The target is a PA domain-containing protein from seed plants, possibly just one domain of it: MDRDFPATMKLGNGRTITGVSLYRGRMKLSTNKQYPVVYLGSNSTIHNPSSLCLEGTLDRRVVAGKIVICDRGISPRVQKGEVVKEAGGVGMILANTAANGEELVADCHLVPAVAVGENEAKGIKHYASTSPRAMQL

The starting binder was this nanobody, numbered sequentially rather than by an antibody scheme: QLQLVESGGGLVQPGGSLRLSCEASGFSIRNRSVGWYRQAPGKQRELVAFIDRGGTPAYADSVKGRFTISRDNAKNTVYLQMNSLRPEDTAIYYCAAFILKRYGYIPYWGKGTPVTVSS

The two are predicted to dock like this:
Amino acid sequence: MDRDFPATMKLGNGRTITGVSLYRGRMKLSTNKQYPVVYLGSNSTIHNPSSLCLEGTLDRRVVAGKIVICDRGISPRVQKGEVVKEAGGVGMILANTAANGEELVADCHLVPAVAVGENEAKGIKHYASTSPRAMQL
Amino acid sequence: QLQLVESGGGLVQPGGSLRLSCEASGFSIRNRSVGWYRQAPGKQRELVAFIDRGGTPAYADSVKGRFTISRDNAKNTVYLQMNSLRPEDTAIYYCAAFILKRYGYIPYWGKGTPVTVSS
Repeated sequence: MDRDFPATMKLGNGRTITGVSLYRGRMKLSTNKQYPVVYLGSNSTIHNPSSLCLEGTLDRRVVAGKIVICDRGISPRVQKGEVVKEAGGVGMILANTAANGEELVADCHLVPAVAVGENEAKGIKHYASTSPRAMQL
Repeated sequence: QLQLVESGGGLVQPGGSLRLSCEASGFSIRNRSVGWYRQAPGKQRELVAFIDRGGTPAYADSVKGRFTISRDNAKNTVYLQMNSLRPEDTAIYYCAAFILKRYGYIPYWGKGTPVTVSS
């Protein structure tokens, strides 16, 4: 009888991402619609505050209607979800970095969200760079 | 002309303190988020401290408890108080303001102020 809160998301290339979520709000992603996925960071160099989804760094024109990949770190995890929601994002993928490894923490987010480990996050960020779509199962 | 000018860097011994300033001109920092970054030789530039429009700070784990970011909107300036400095804090320190442009937020960078922590 585990108390895990598993969550899954299916990418447009057929891959399923498994993570954790405690989102219980009324905001729901349609299971028959693919949403654009966006990551505003670089894979190689600088911790961009937009990739961390810090307050004042997301633009509605860039993220509205999309699932946003946010790097863990610097700000509280739930605040990142609030920033995404305020910018018009419809969901969030919370990505562990090397500092977090594979440890997942389920949070009560204000937007549909899934937390993923560092290794899975690297794959998702690569996918996001190629005109990506995702849907919640 | 939009400018950010860092000052307050220098040479300091381990355990010492420095206070960096980032003064904006040509635009107001009011209602804008600002970050302090650092770049050591041969390393990637990394975010060390961030302060949002309402004054709420956030820090990288490596500096938490030692560095304090603050803003003074009336002076159009953001500060980084660096205490208990260590040799690994040696870097060029940059500030960046995130300014909304037509297609998204664009960071405006200062030219940097060097900090050396050495015996």

The site in question was mostly loop, covering much of the target from L40 to V62, along with I74 and Q79. All the structures and outcomes here came from computation, and none from experiment.

Round 1 tried R53K/L100R/Y105F, in the binder's CDR2 and CDR3 loops. The starting design had no reliable placement on the target, so the old residues had no assignable contacts. Computed binding stayed about level, and the placement remained uncertain.

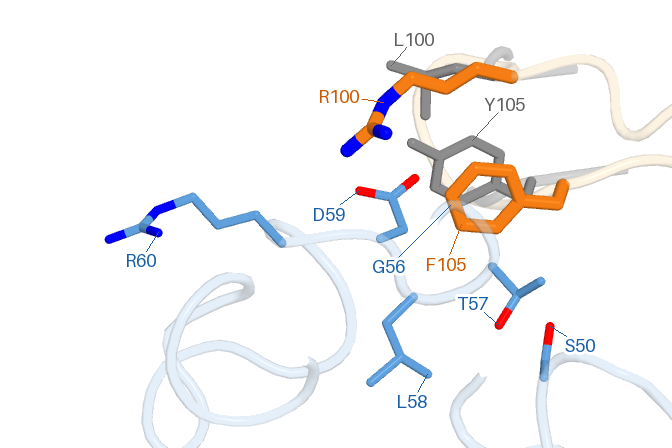
Y105F and L100R, with old side chains gray, new ones orange, and target S50 and G56 to R60 blue. In every panel, a dashed line is a polar contact in that particular model; the text goes by what most predictions agree on, which may be fewer bonds.

Round 2 made R53L/A58T/F98R in the same starting design. It was predicted to bind worse. Losing an aromatic ring may have mattered, but there was no dependable structure to check.

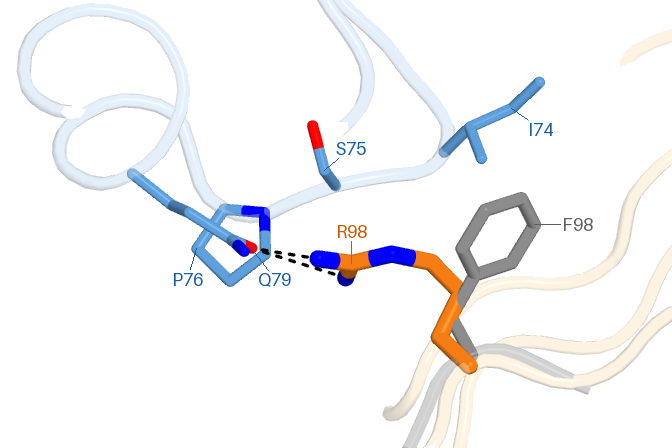
F98R by target I74, S75, P76 and Q79, with the old binder overlaid.

In round 3, S33T/F98R/Y105R swapped two CDR3 aromatics for arginine and enlarged a CDR1 serine. Computed binding went down. F98R was shared with the previous round, making it a suspect, though it was never tested alone.

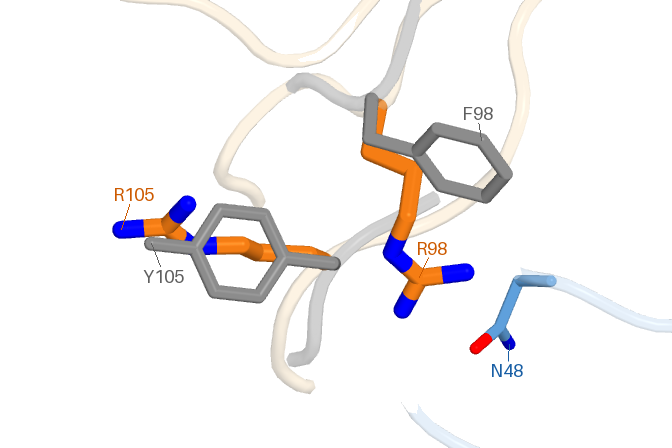
Y105R and F98R by target N48, with the old binder overlaid.

Round 4, D52L/Y103V/G104N, removed an acid from CDR2 and reshaped CDR3. The set was predicted to be harmless, and the binder still found no settled position.

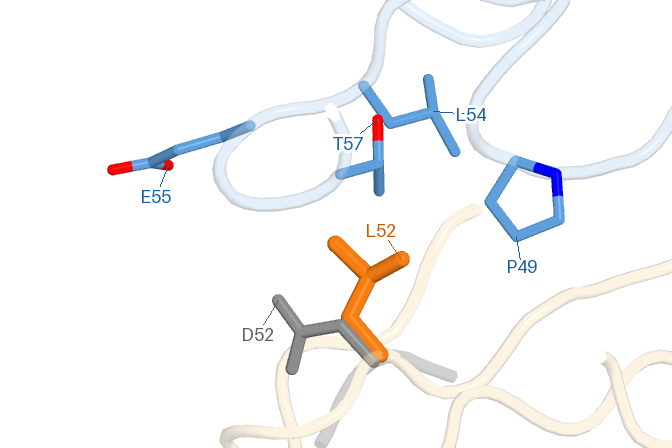
D52L by target P49, L54, E55 and T57, with the old binder overlaid.

Round 5 replaced three hydrophobic residues through F50K/F98W/L100S. The modelled interaction got weaker. Lysine and serine may have taken away useful oily surface, though no trustworthy contacts showed it.

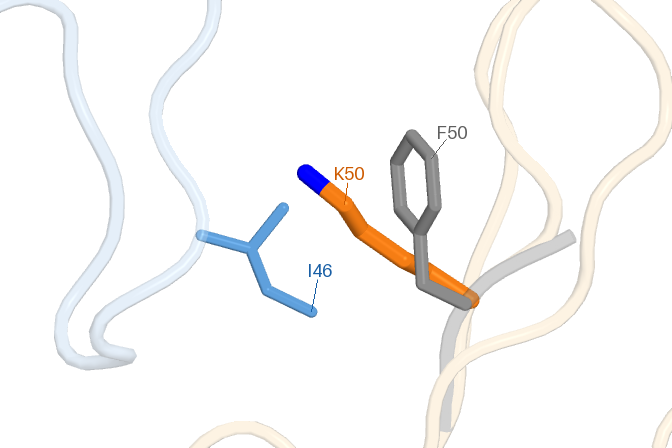
F50K by target I46, with the old binder overlaid.

Round 6 tested R102W alone, trading a positive charge for a large aromatic ring. Computed binding hardly moved, and the docking stayed unresolved.

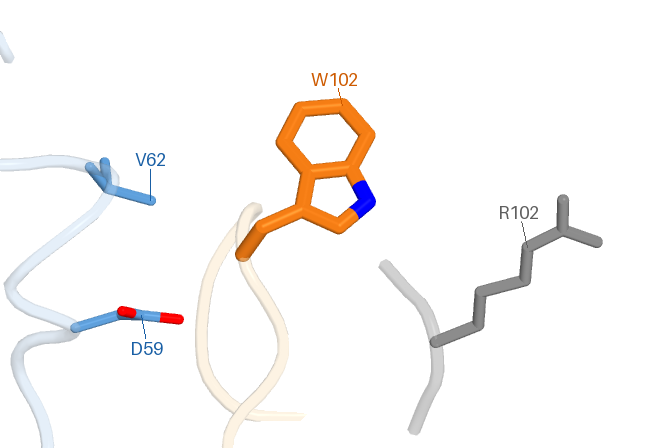
R102W by target D59 and V62, with the old binder overlaid.

In round 7, K101R exchanged one positive side chain for another. It was predicted to be neutral, leaving the starting design as the current lead.

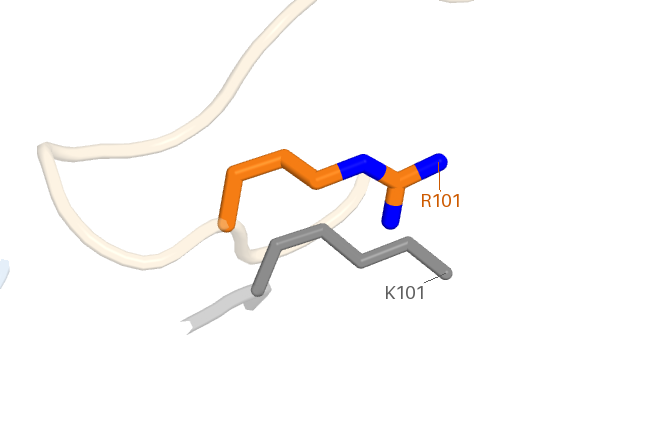
K101R, with no target residue near enough to draw.

Round 8 brought Y103R/I106Y, at two CDR3 positions with no established partners. The pair was predicted to stabilize the complex and became the current lead. The binder now had a credible pose, yet its R103 only grazed target V62 and its Y106 made no consistent contact. Direct contacts did not explain the gain; a change in loop shape is one possibility.

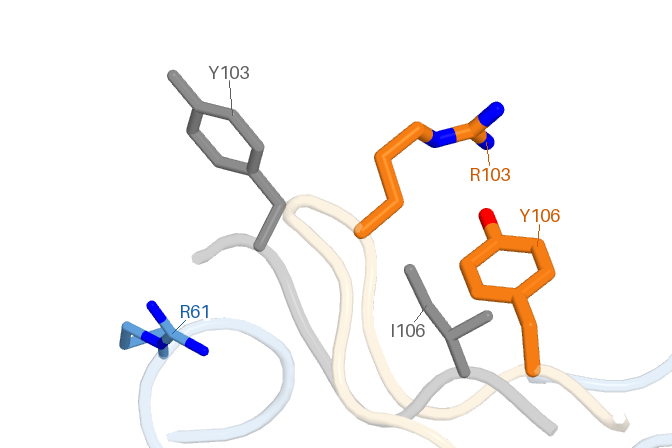
Y103R and I106Y with target R61.

Round 9 tried S33L/L100F/P107S. In the current lead, S33 brushed target E55 and G56, L100 rested against target D59, and P107 had no regular partner. Computed binding fell, and the pose became uncertain again. The larger side chains may have crowded the target loop, or losing proline may have loosened CDR3.

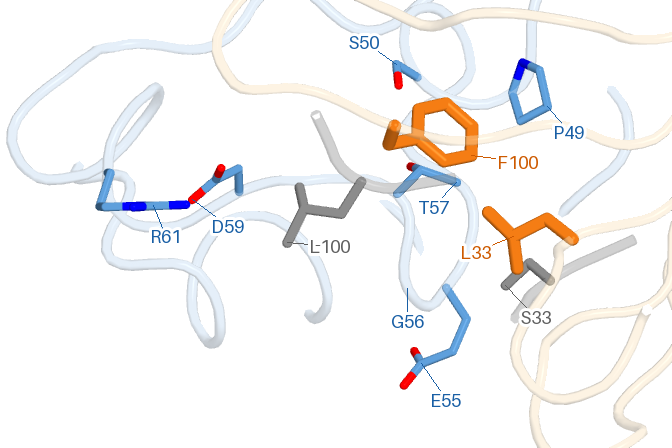
L100F and S33L with target residues including E55, G56, T57 and D59.

Round 10 isolated F50L, at a CDR2 ring that lay against target P49, L54 and T57. The mutation was predicted to be harmful, and no reliable pose survived. Leucine is hydrophobic too, so this patch probably needed the size or flat face of phenylalanine.

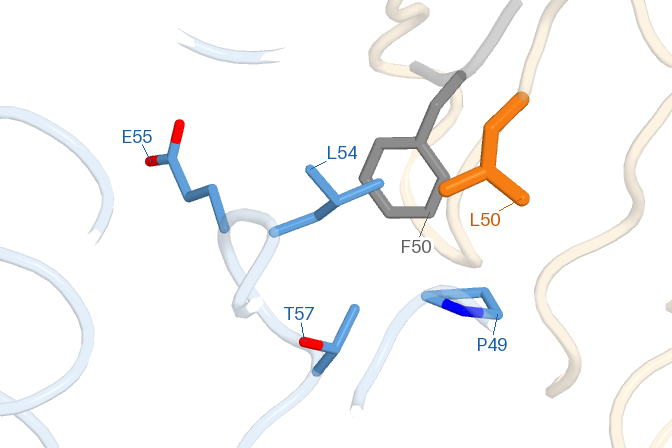
F50L with target P49, L54, E55 and T57.

Round 11 combined F50G/F98W/R103M. Binder F50 and F98 both leaned on target P49, while R103 skimmed target V62. The modelled interaction weakened and lost its defined geometry. Removing the F50 ring was a likely contributor, given round 10.

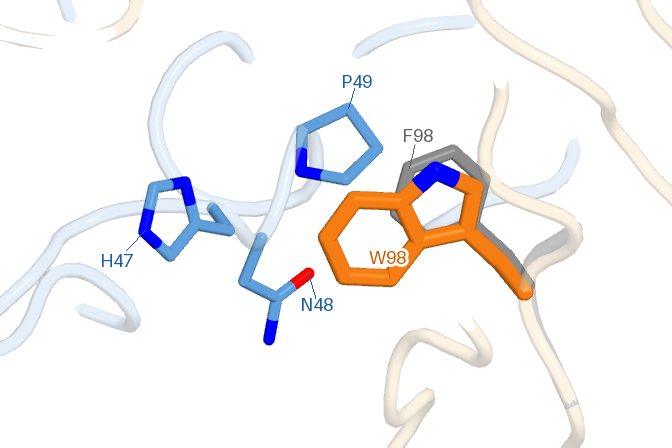
F98W by target H47, N48 and P49, overlaid on the earlier pose.

Round 12 made D52R/A58M. Binder D52 pressed against target E55, acid beside acid, and A58 sat against target I74. The variant was predicted to bind worse and could not be placed with confidence. Arginine should complement glutamate in charge, so the bulk of either new residue may have been the problem.

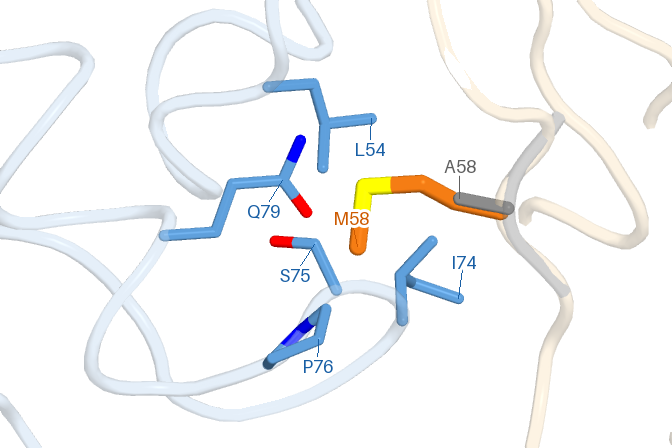
A58M by target L54, I74, S75, P76 and Q79, overlaid on the earlier pose.

Round 13 introduced S33H/R53Y/L100H. Binder S33 and R53 both lightly touched target G56, and L100 met target D59. Computed binding was essentially unchanged. H100 hydrogen-bonded to target D59 and binder Y105 to the backbone of target G56, but Y53 found no steady partner and binder D52 stopped packing against target E55. The gains and losses may have cancelled.

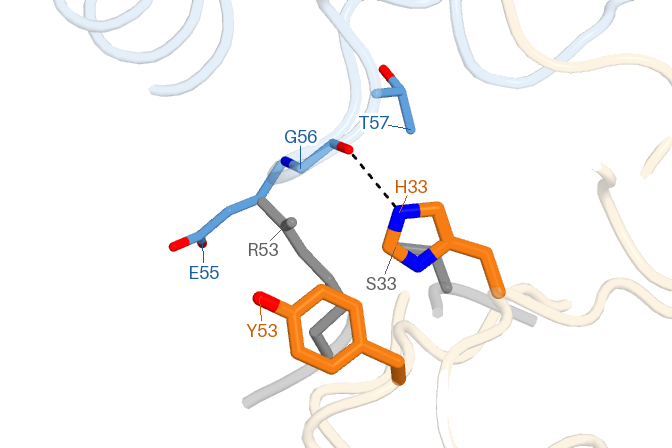
S33H and R53Y with target E55, G56 and T57.

Round 14 tested D52S alone, returning to the aspartate beside target E55. Computed binding went up sharply, and the mutation joined the current lead. Serine still packed against that glutamate, which also gained a hydrogen bond from binder T56. A small, neutral residue probably relieved the charge repulsion without crowding. The earlier leucine and arginine had also removed the acid, but both were larger and came with other mutations.

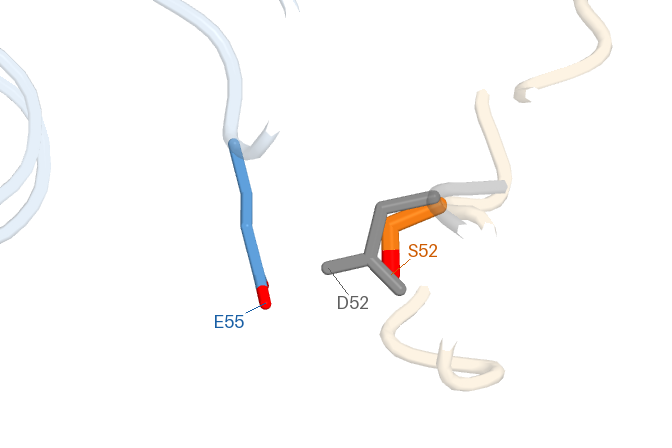
D52S with target E55.

Round 15 tried A58G/R102K/Y105V. Binder A58 lay against target I74 and Y105 against target T57, while R102 had no lasting contact. The modelled interaction got stronger, and all three were carried forward. V105 nestled against target P49 and T57, its backbone hydrogen-bonding to target N48 and S50. K102 reached target V62, although G58 now only brushed target I74. Binder L47 also gained packing with target H47, and L100 with target T57 and L58. Smaller residues may have let the surfaces settle closer, but no single mutation could be credited.

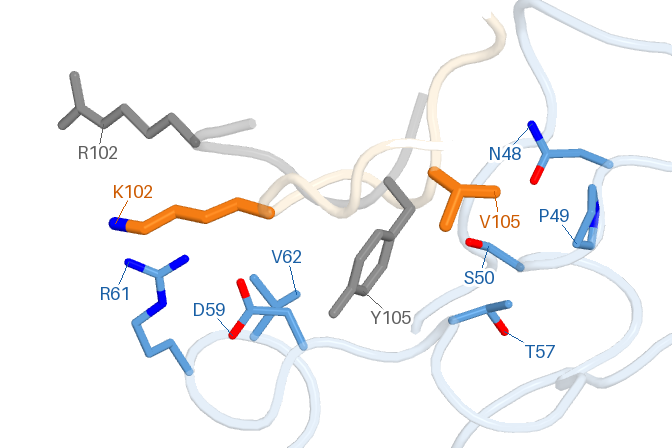
Y105V and R102K with target residues including N48, P49, S50, T57 and V62.

Round 16 made G104I, at a glycine in light contact with target S50 and T57. It was predicted to destabilize the complex. Isoleucine made no stable contact, binder L100 let go of target T57 and L58, and R103 replaced K102 against target V62. Glycine's smallness or flexibility probably helped CDR3 fit this pose.

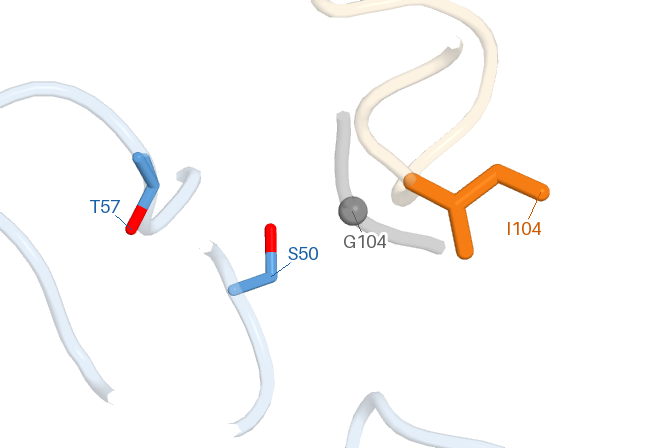
G104I with target S50 and T57.

Round 17 applied F50E/L100V to the ring covering target P49, L54 and T57 and the leucine spanning target T57 to D59. Computed binding dropped steeply, and the pose shifted. E50 lay against target L54 and I74, V100 just reached target G56, and binder T56 lost its hydrogen bond to target E55. A charge against hydrophobic residues and a shortened CDR3 side chain probably cost more than new contacts from binder S33 and Y37 repaid.

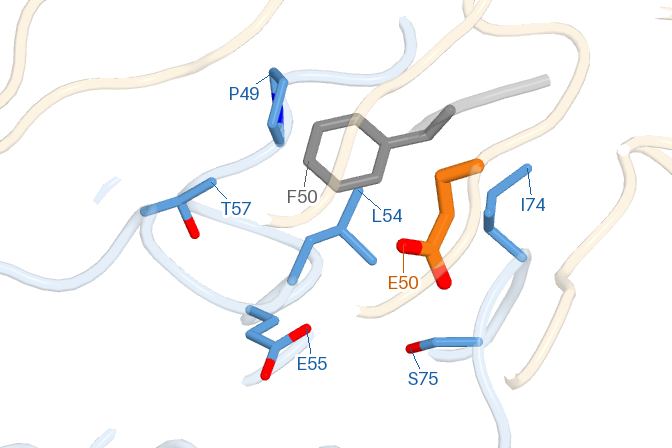
F50E with target P49, L54, E55, T57, I74 and S75.

Round 18 tested T56H/Y59I/G104T. Binder T56 hydrogen-bonded to target E55, Y59 shared a backbone hydrogen bond with target I74, and G104 skirted target S50 and T57. The variant was predicted to bind much worse. I59 kept the backbone bond, but H56 merely grazed target Q79, as T104 did target D59. Although binder S33 and S52 formed new hydrogen bonds to target E55, losing the threonine's bond and disturbing CDR3 packing may have outweighed them.

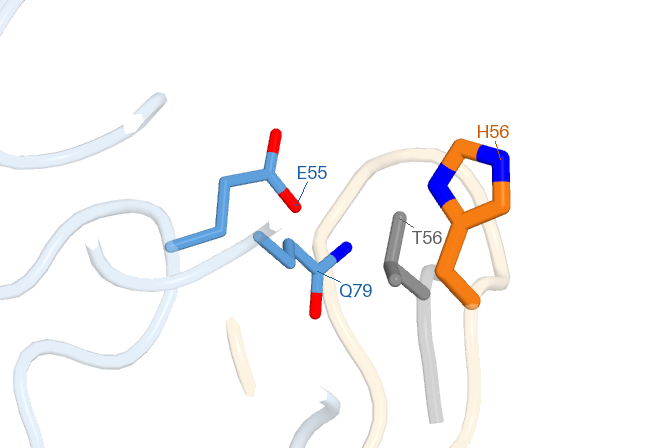
T56H with target E55 and Q79.

The best design was therefore the one from round 15, carrying D52S/A58G/R102K/Y103R/Y105V/I106Y. It was predicted to bind far better than the start, with moderate confidence in its interface: QLQLVESGGGLVQPGGSLRLSCEASGFSIRNRSVGWYRQAPGKQRELVAFISRGGTPGYADSVKGRFTISRDNAKNTVYLQMNSLRPEDTAIYYCAAFILKKRGVYPYWGKGTPVTVSS

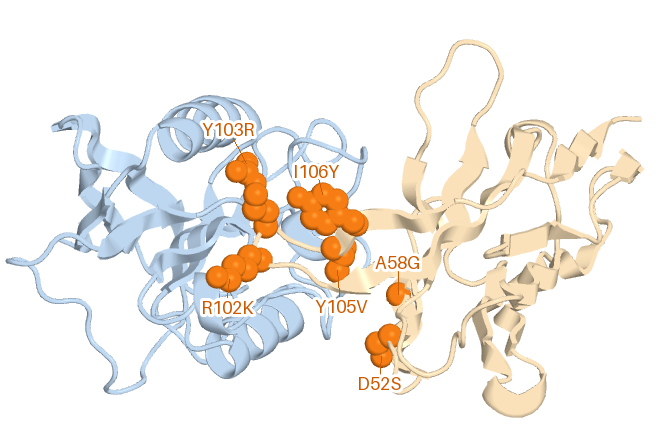
The final complex, with the target pale blue, the binder pale orange and mutated side chains as orange spheres.

Against this target, the predictions favored hydrophobic cover around its P49, L54 and T57, supplied by binder F50, F98 and V105. The evidence was clearest for phenylalanine at 50, where even leucine fell short. At target E55, they favored a small, neutral residue at binder position 52 and a hydrogen-bonding threonine at 56. In CDR3, they preferred glycine at 104, with L100 lying along target T57 to D59 and K102 against target V62.

Backbone atoms supplied further modelled hydrogen bonds, linking binder Y59, R103 and V105 to the target's loops. The framework took part too, with Y37 and L47 holding target H47, Q44 meeting target I46, and W109 meeting target T45.

The predictions argued against an acid facing target E55, a charge on the hydrophobic patch and a branched side chain at binder position 104. More tentatively, since these changes always came with others, they also disfavored replacing binder F98 or adding bulk at binder position 58.